# Changing a minibinder for CheW, step by step

The target is chemotaxis protein CheW from Planctomycetia.

Target sequence: MQIVTFASAGGVHGIPVLAVEEFFRPVPITRVPLADPRVAGLMNQRGKSATVLNLRGCFDKPSGEPAVHPKMILLETDARLTPEAREMGVRTFTDPVVLLVDRILDIVAIDSKALQPRPAHITERFVAGVLRHGDGYVCLLDLMTLIEDILIPKA

Starting binder: MSKIKELARVFVRLINESDSTRDLIKLYKETITSIKELAKSSGSSSASEEIAKIVKEARKKFKELAKR

A model of the two together, with the target as the first chain:
Amino acid sequence: MQIVTFASAGGVHGIPVLAVEEFFRPVPITRVPLADPRVAGLMNQRGKSATVLNLRGCFDKPSGEPAVHPKMILLETDARLTPEAREMGVRTFTDPVVLLVDRILDIVAIDSKALQPRPAHITERFVAGVLRHGDGYVCLLDLMTLIEDILIPKA
Amino acid sequence: MSKIKELARVFVRLINESDSTRDLIKLYKETITSIKELAKSSGSSSASEEIAKIVKEARKKFKELAKR
């Protein structure tokens, strides 16, 4: 599995490269009144609205300072995902979603067999598991769980 | 077997010519998929060597664009 790694909330996280369309410097965000606080707002992506999620705000106890120069990661919509992505269990939202992150780091190959279960002290349901990488760990994110927790009301 | 090496060489060139993160990511996805499919049909072990070369060049370009 190939993942894009990035920094947010004092940690290193990863998402499948198959879920990523593009990344770029921040563009203007329009705030949405009464939206979930984890929603930074809306932005224009090539004539369509994209929902911007503040990933830092999705963690219970983020550490470090918010980045002065954050980055945006544009996710593929669910309809644009390849069969390979779906076979790996990758799912995304029906509409464009952007993750606001502190810094984009690398593309790395991981062995899915090396994925360790989410440790009990990591309370965020959208953390699918952890992987050793370099001197530390990468939190692999479950994008559909992350997005559903914010954008789809629970019964 | 030489087809995998030729394809990898073409992809490395295209990766190095990329100017946008959208094009690089699209190319990276397509390249890895194409090499794996070709290796699967041929049974060649040389695919992992060529994938490693592509990943190395793509990572270099990715890090360059990520700093912009």

All structures and effects on binding described here are a prediction model's presumably reasonable guesses, not measurements.

## Step 1: I25K, K67Y and R68K

With I25K, K67Y and R68K, the binder comes out far behind the starting design in the prediction and cannot be placed reliably on the target. Its I25, on helix 2, normally rests against target V20, E22 and F23. Putting a charge in this largely nonpolar spot is a plausible cause, though the two C-terminal changes may contribute.

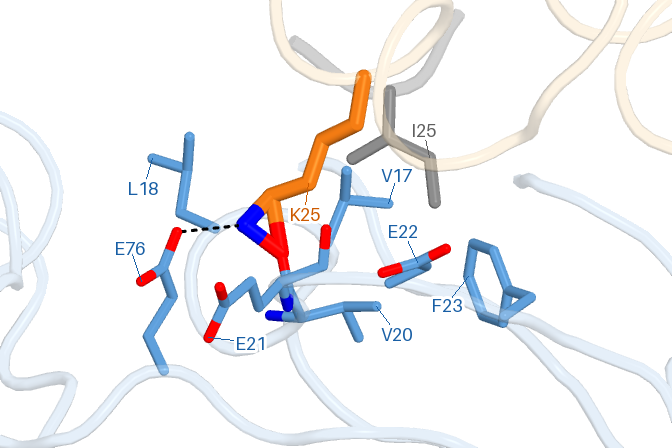
I25K, with the old side chain in gray, the new in orange and target residues, including V20, E22 and F23, in blue. In every panel, a dashed line is a polar contact in that particular model; the text follows the consensus of the predictions, so the two can differ.

## Step 2: I32M, R59Q and F62L

The combination I32M, R59Q and F62L also falls far behind, with no dependable binding mode. On the binder's helix 3, F62 covers target V4, F23, I104, D106 and I107, while R59 forms a salt bridge with target D106. Binder I32 has no regular partner, so suspicion falls on the other two changes.

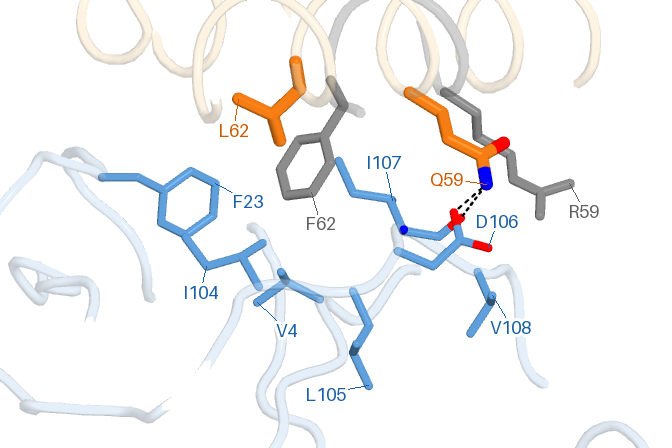
F62L and R59Q beside target V4, F23, I104, D106 and I107.

## Step 3: T21S

T21S comes out ahead in the prediction, and this variant becomes the incumbent. Like threonine, serine at this helix 2 position touches target F23 and hydrogen-bonds to its backbone, so the methyl group appears dispensable. Binder L65 now reaches F23 too, while binder I25 leaves target E22, suggesting a small adjustment in fit.

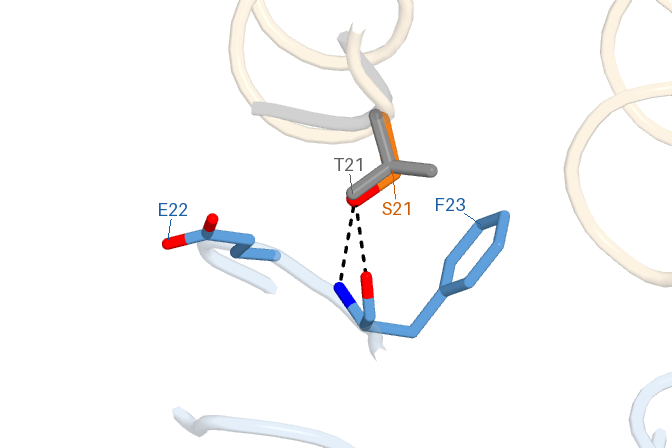
T21S next to target E22 and F23.

## Step 4: K29Y

The prediction puts K29Y behind the incumbent. The lysine, on helix 2, forms a salt bridge with target E76 and a hydrogen bond to the backbone of target V20. Tyrosine retains contact with target L18 and adds E84, but this apparently does not repay the loss of both polar links.

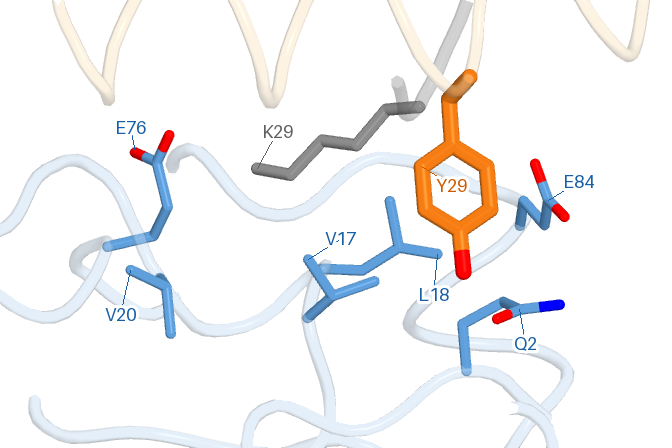
K29Y among target L18, V20, E76 and E84.

## Step 5: R22D

R22D lands far behind, with no credible complex predicted. Binder R22 pairs with target E21 and lies against E22 and R46. Although the target's R46 and R80 put positive charge nearby, reversing the binder's charge does not help, probably because the short aspartate forfeits the salt bridge and faces two glutamates.

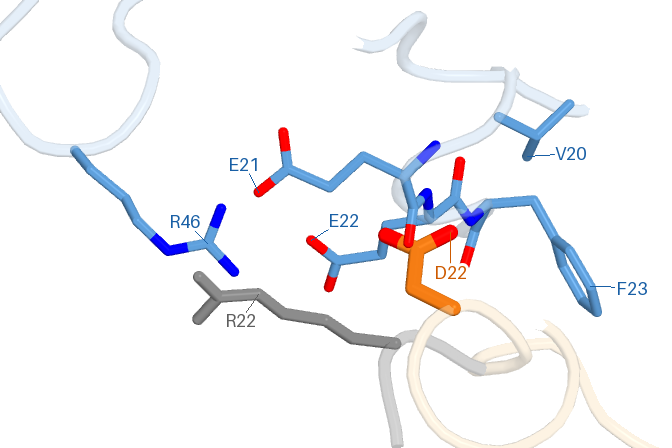
R22D laid onto the incumbent's pose, near target E21, E22 and R46.

## Step 6: Y28F, R59A and A66L

Together, Y28F, R59A and A66L come out far behind in the prediction. Alanine at 59 gives up the bonds to target D106 and I107, and leucine at 66 loses target F23, I104 and K71. The binder shifts: its F62 leaves target V4, F23 and I104, and its A8, F11 and V12 meet the target instead. Lost anchoring or excess bulk at 66 could be responsible.

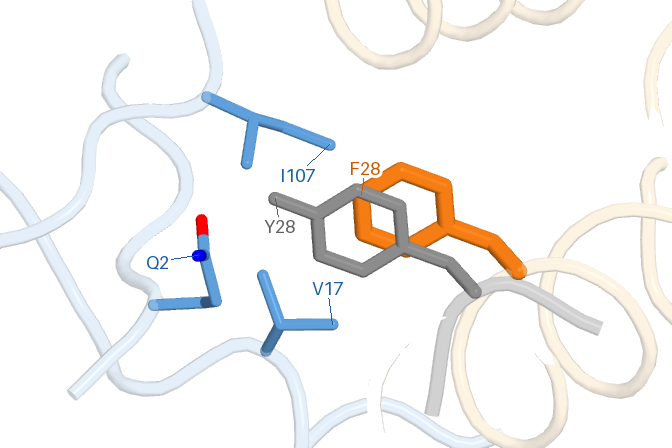
Y28F with target Q2, V17 and I107.

## Step 7: F62L, A66V and R68A

F62L, A66V and R68A leave the design far behind, its placement uncertain. Binder F62 and A66 share the nonpolar surface of target F23 and I104, so shrinking one while enlarging the other may spoil their joint fit. Binder R68 bonds through its backbone, which alanine could in principle also do.

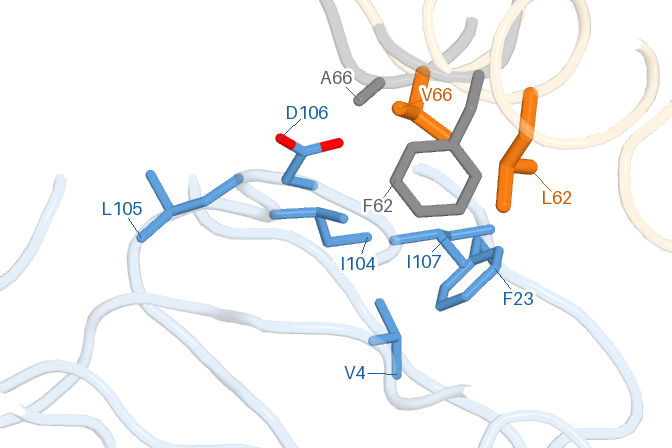
F62L and A66V against target F23, I104 and their neighbours.

## Step 8: Y28F, S34V and K67Q

The variant with Y28F, S34V and K67Q moves ahead in the prediction, and all three changes are kept. On helix 2, F28 loses tyrosine's hydrogen bond to target Q2 but still touches Q2 and I107, and adds V17. A plain ring may suit these mostly nonpolar neighbours. Binder position 34 makes no lasting contact and 67 only grazes target K71, yet the credit cannot be assigned to one change.

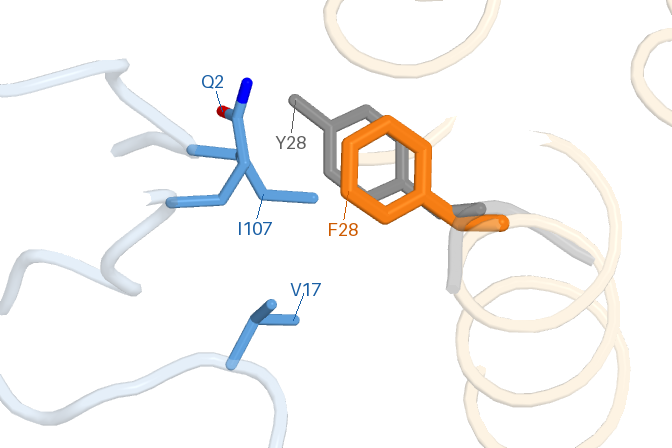
Y28F amid target Q2, V17 and I107.

## Step 9: I32M, R59Q and F62L

Retried on the new incumbent, I32M, R59Q and F62L come out behind. Binder L62 retains only target I107 from the ring's former partners. Q59 loses the links to target D106 and the I107 backbone, bonding to target Q2 instead, while M32 stays unengaged. The binder also shifts, parting its L65 from target F23 and its A66 from target K71, as if the end of helix 3 had lost an anchor.

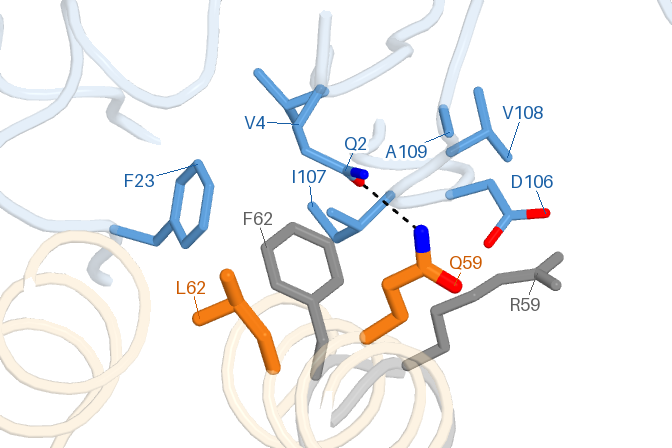
F62L and R59Q near target Q2, F23, D106 and I107.

## Step 10: L14R, L24M and L27N

L14R, L24M and L27N bring the design ahead in the prediction and are carried forward. None of these positions on helices 1 and 2 steadily touches the target, so the effect is presumably indirect. Binder K36 gains a salt bridge to target E84 and binder I51 meets target Q2, while binder R59 lets go of target I107.

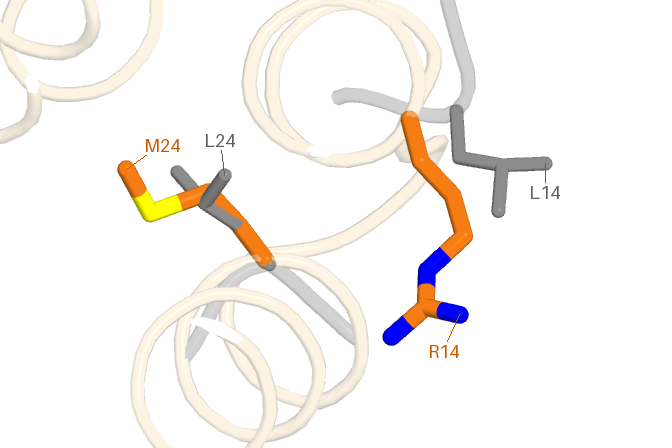
L14R and L24M, with no target residue close enough to show.

## Step 11: I25Y, K29W and R59H

The prediction places I25Y, K29W and R59H far behind and finds no trustworthy complex. Bulky rings at 25 and 29 may crowd the target around V20. Tryptophan also cannot replace lysine's salt bridge to target E76, and the mostly neutral histidine is a poor substitute for arginine opposite target D106.

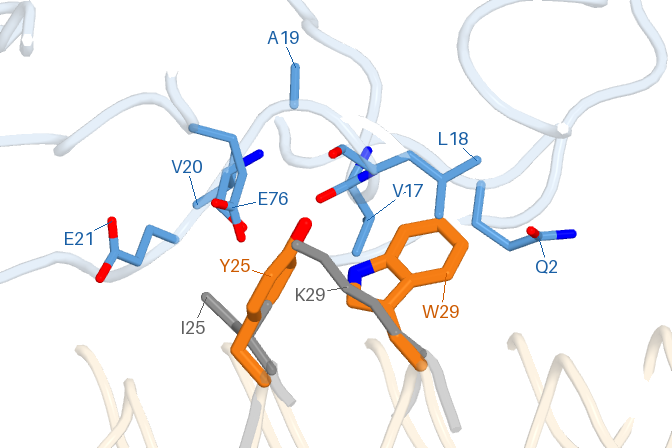
K29W and I25Y laid onto the incumbent's pose, by target V17, L18, V20 and E76.

## Step 12: K29L, A52G and R68N

With K29L, A52G and R68N, the design comes out far behind. Leucine preserves packing against target V17 and L18 but, like tyrosine earlier, loses the bonds to V20 and E76. Glycine gives up a faint touch on target A109 and may loosen helix 3, whereas N68 keeps the backbone bond to target K71. Packing also thins at binder R22, F28 and K36.

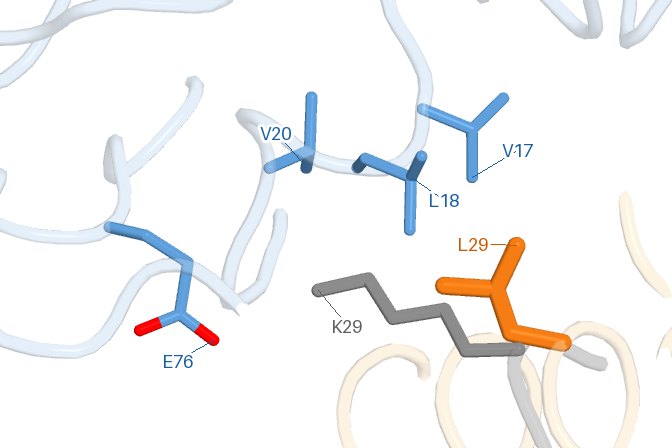
K29L facing target V17, L18, V20 and E76.

## Step 13: I32R, F62Q and A66G

I32R, F62Q and A66G finish far behind in the prediction, without a reliable docked arrangement. Glutamine and glycine remove nonpolar surface that covered target F23 and I104, a likely cost. Arginine also adds charge where binder I32 only brushed target Q2.

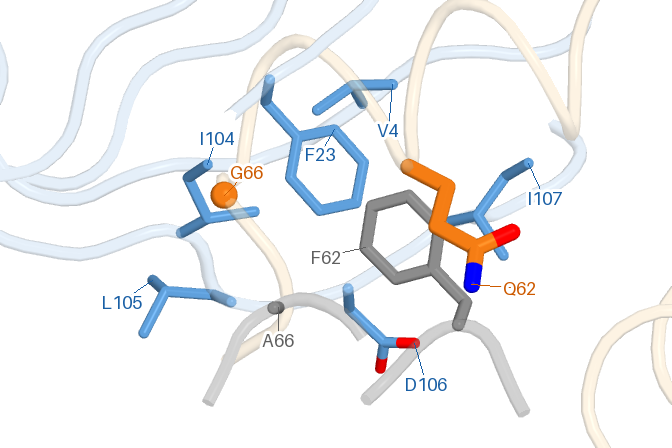
F62Q and A66G laid onto the incumbent's pose, with target V4, F23, I104 and I107.

## Step 14: R22A, R59P and F62H

The set R22A, R59P and F62H trails far behind and yields no convincing complex. It removes the arginines that pair with target E21 and D106, puts proline inside helix 3, and offers a more polar ring to the hydrophobic patch. Any of these could be costly.

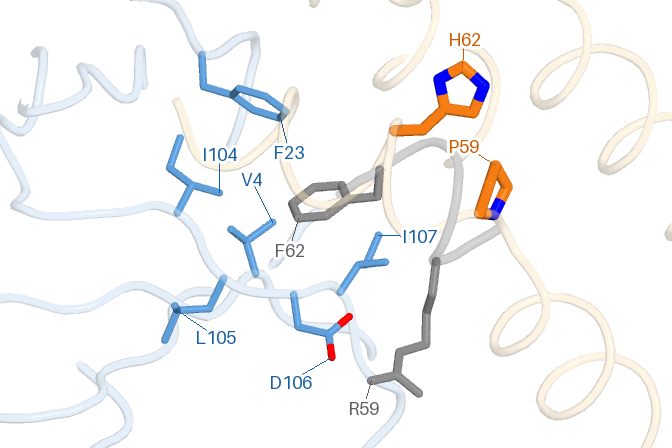
F62H and R59P laid onto the incumbent's pose, near target F23, D106 and I107.

## Step 15: A66E

A66E alone drops the design far behind in the prediction, leaving its position on the target unresolved. The alanine's methyl group fits against target F23 and I104. Glutamate is probably too long and too polar for so close an approach.

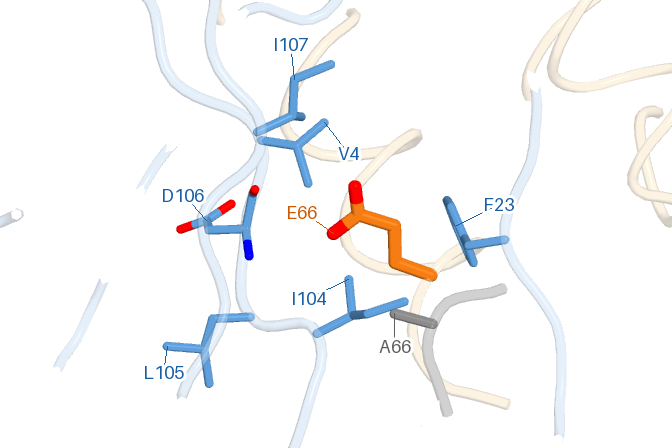
A66E laid onto the incumbent's pose, beside target F23 and I104.

## Step 16: R22K, A52L and F62L

R22K, A52L and F62L come out behind the incumbent. Lysine preserves the salt bridge to target E21, L52 finds no steady partner, and L62 keeps most of the ring's contacts but misses target V4. Binder K36, I51 and V55 also lose packing, so several small losses may be adding up.

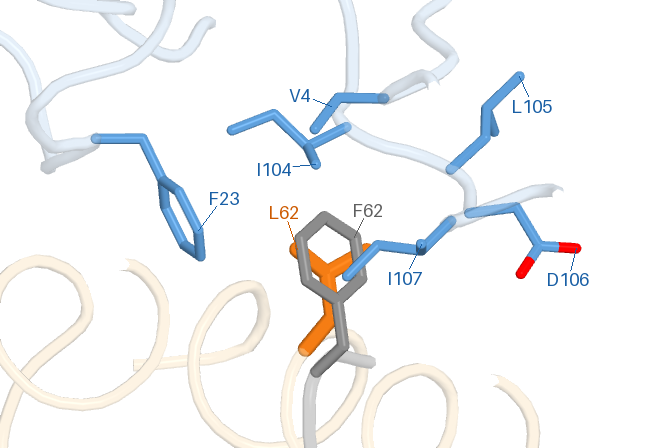
F62L over target V4, F23, I104, D106 and I107.

## Step 17: I54V

I54V comes out about level in the prediction, and the incumbent stays. Neither side chain at this helix 3 position consistently meets the target, which fits the lack of effect.

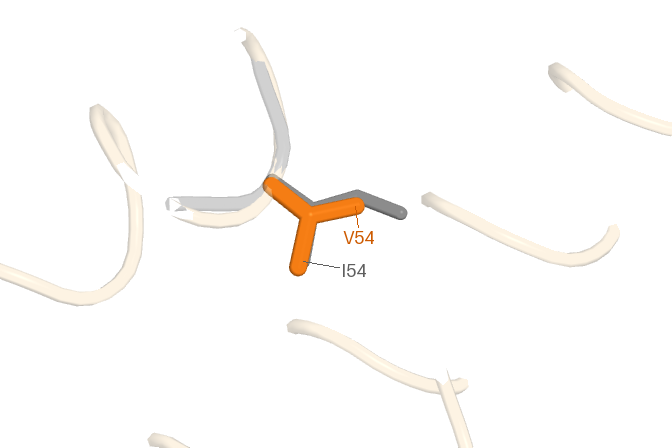
I54V, with no target residue near enough to draw.

## Step 18: M1S, R59Q and R68S

With M1S, R59Q and R68S, the design comes out ahead in the prediction, and all three are retained. Q59 gives up the salt bridge to target D106 but rests against that residue and hydrogen-bonds to the backbone of target I107. S68 keeps the backbone bond to target K71, and S1 has no steady partner. The gain cannot be traced to one change, but it suggests that R59Q was not the main liability in steps 2 and 9.

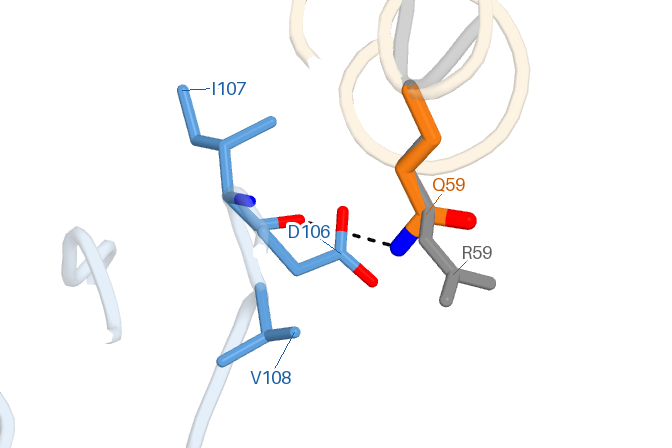
R59Q alongside target D106, I107 and V108.

## The resulting design and what CheW asks of a binder

The best design overall is that of step 18, far ahead of the start in the prediction and with a confidently modelled interface. It carries M1S, L14R, T21S, L24M, L27N, Y28F, S34V, R59Q, K67Q and R68S.

Final binder: SSKIKELARVFVRRINESDSSRDMIKNFKETITVIKELAKSSGSSSASEEIAKIVKEAQKKFKELAQS

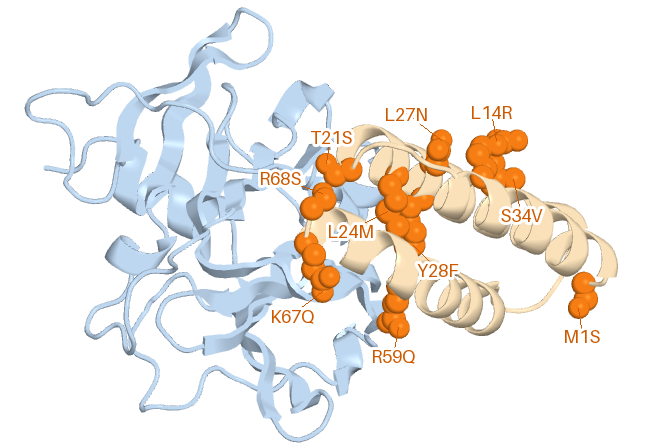
The final complex, with the target in pale blue, the binder in pale orange and side chains that differ from the start as orange spheres.

On binder helix 2, the predictions favor a small hydroxyl side chain at 21 for the backbone of target F23, isoleucine at 25 for target V20 and F23, and an aromatic ring at 28 for target Q2, V17 and I107. Positive side chains at 22, 29 and 36 complement target E21, E76 and E84, respectively.

On helix 3, they favor phenylalanine at 62 over target V4, F23, I104 and I107, supported by L65 and a small alanine at 66. Binder K63 pairs with target D106, and glutamine at 59 can bond to the target's backbone. Position 68 bonds through its own backbone and need not be arginine.

The predictions argue against acidic residues at 22 or 66 and against trading the lysine at 29 for packing alone. Every variant that replaces binder I25 or F62 also falls behind, so both are best kept, although neither is changed in isolation.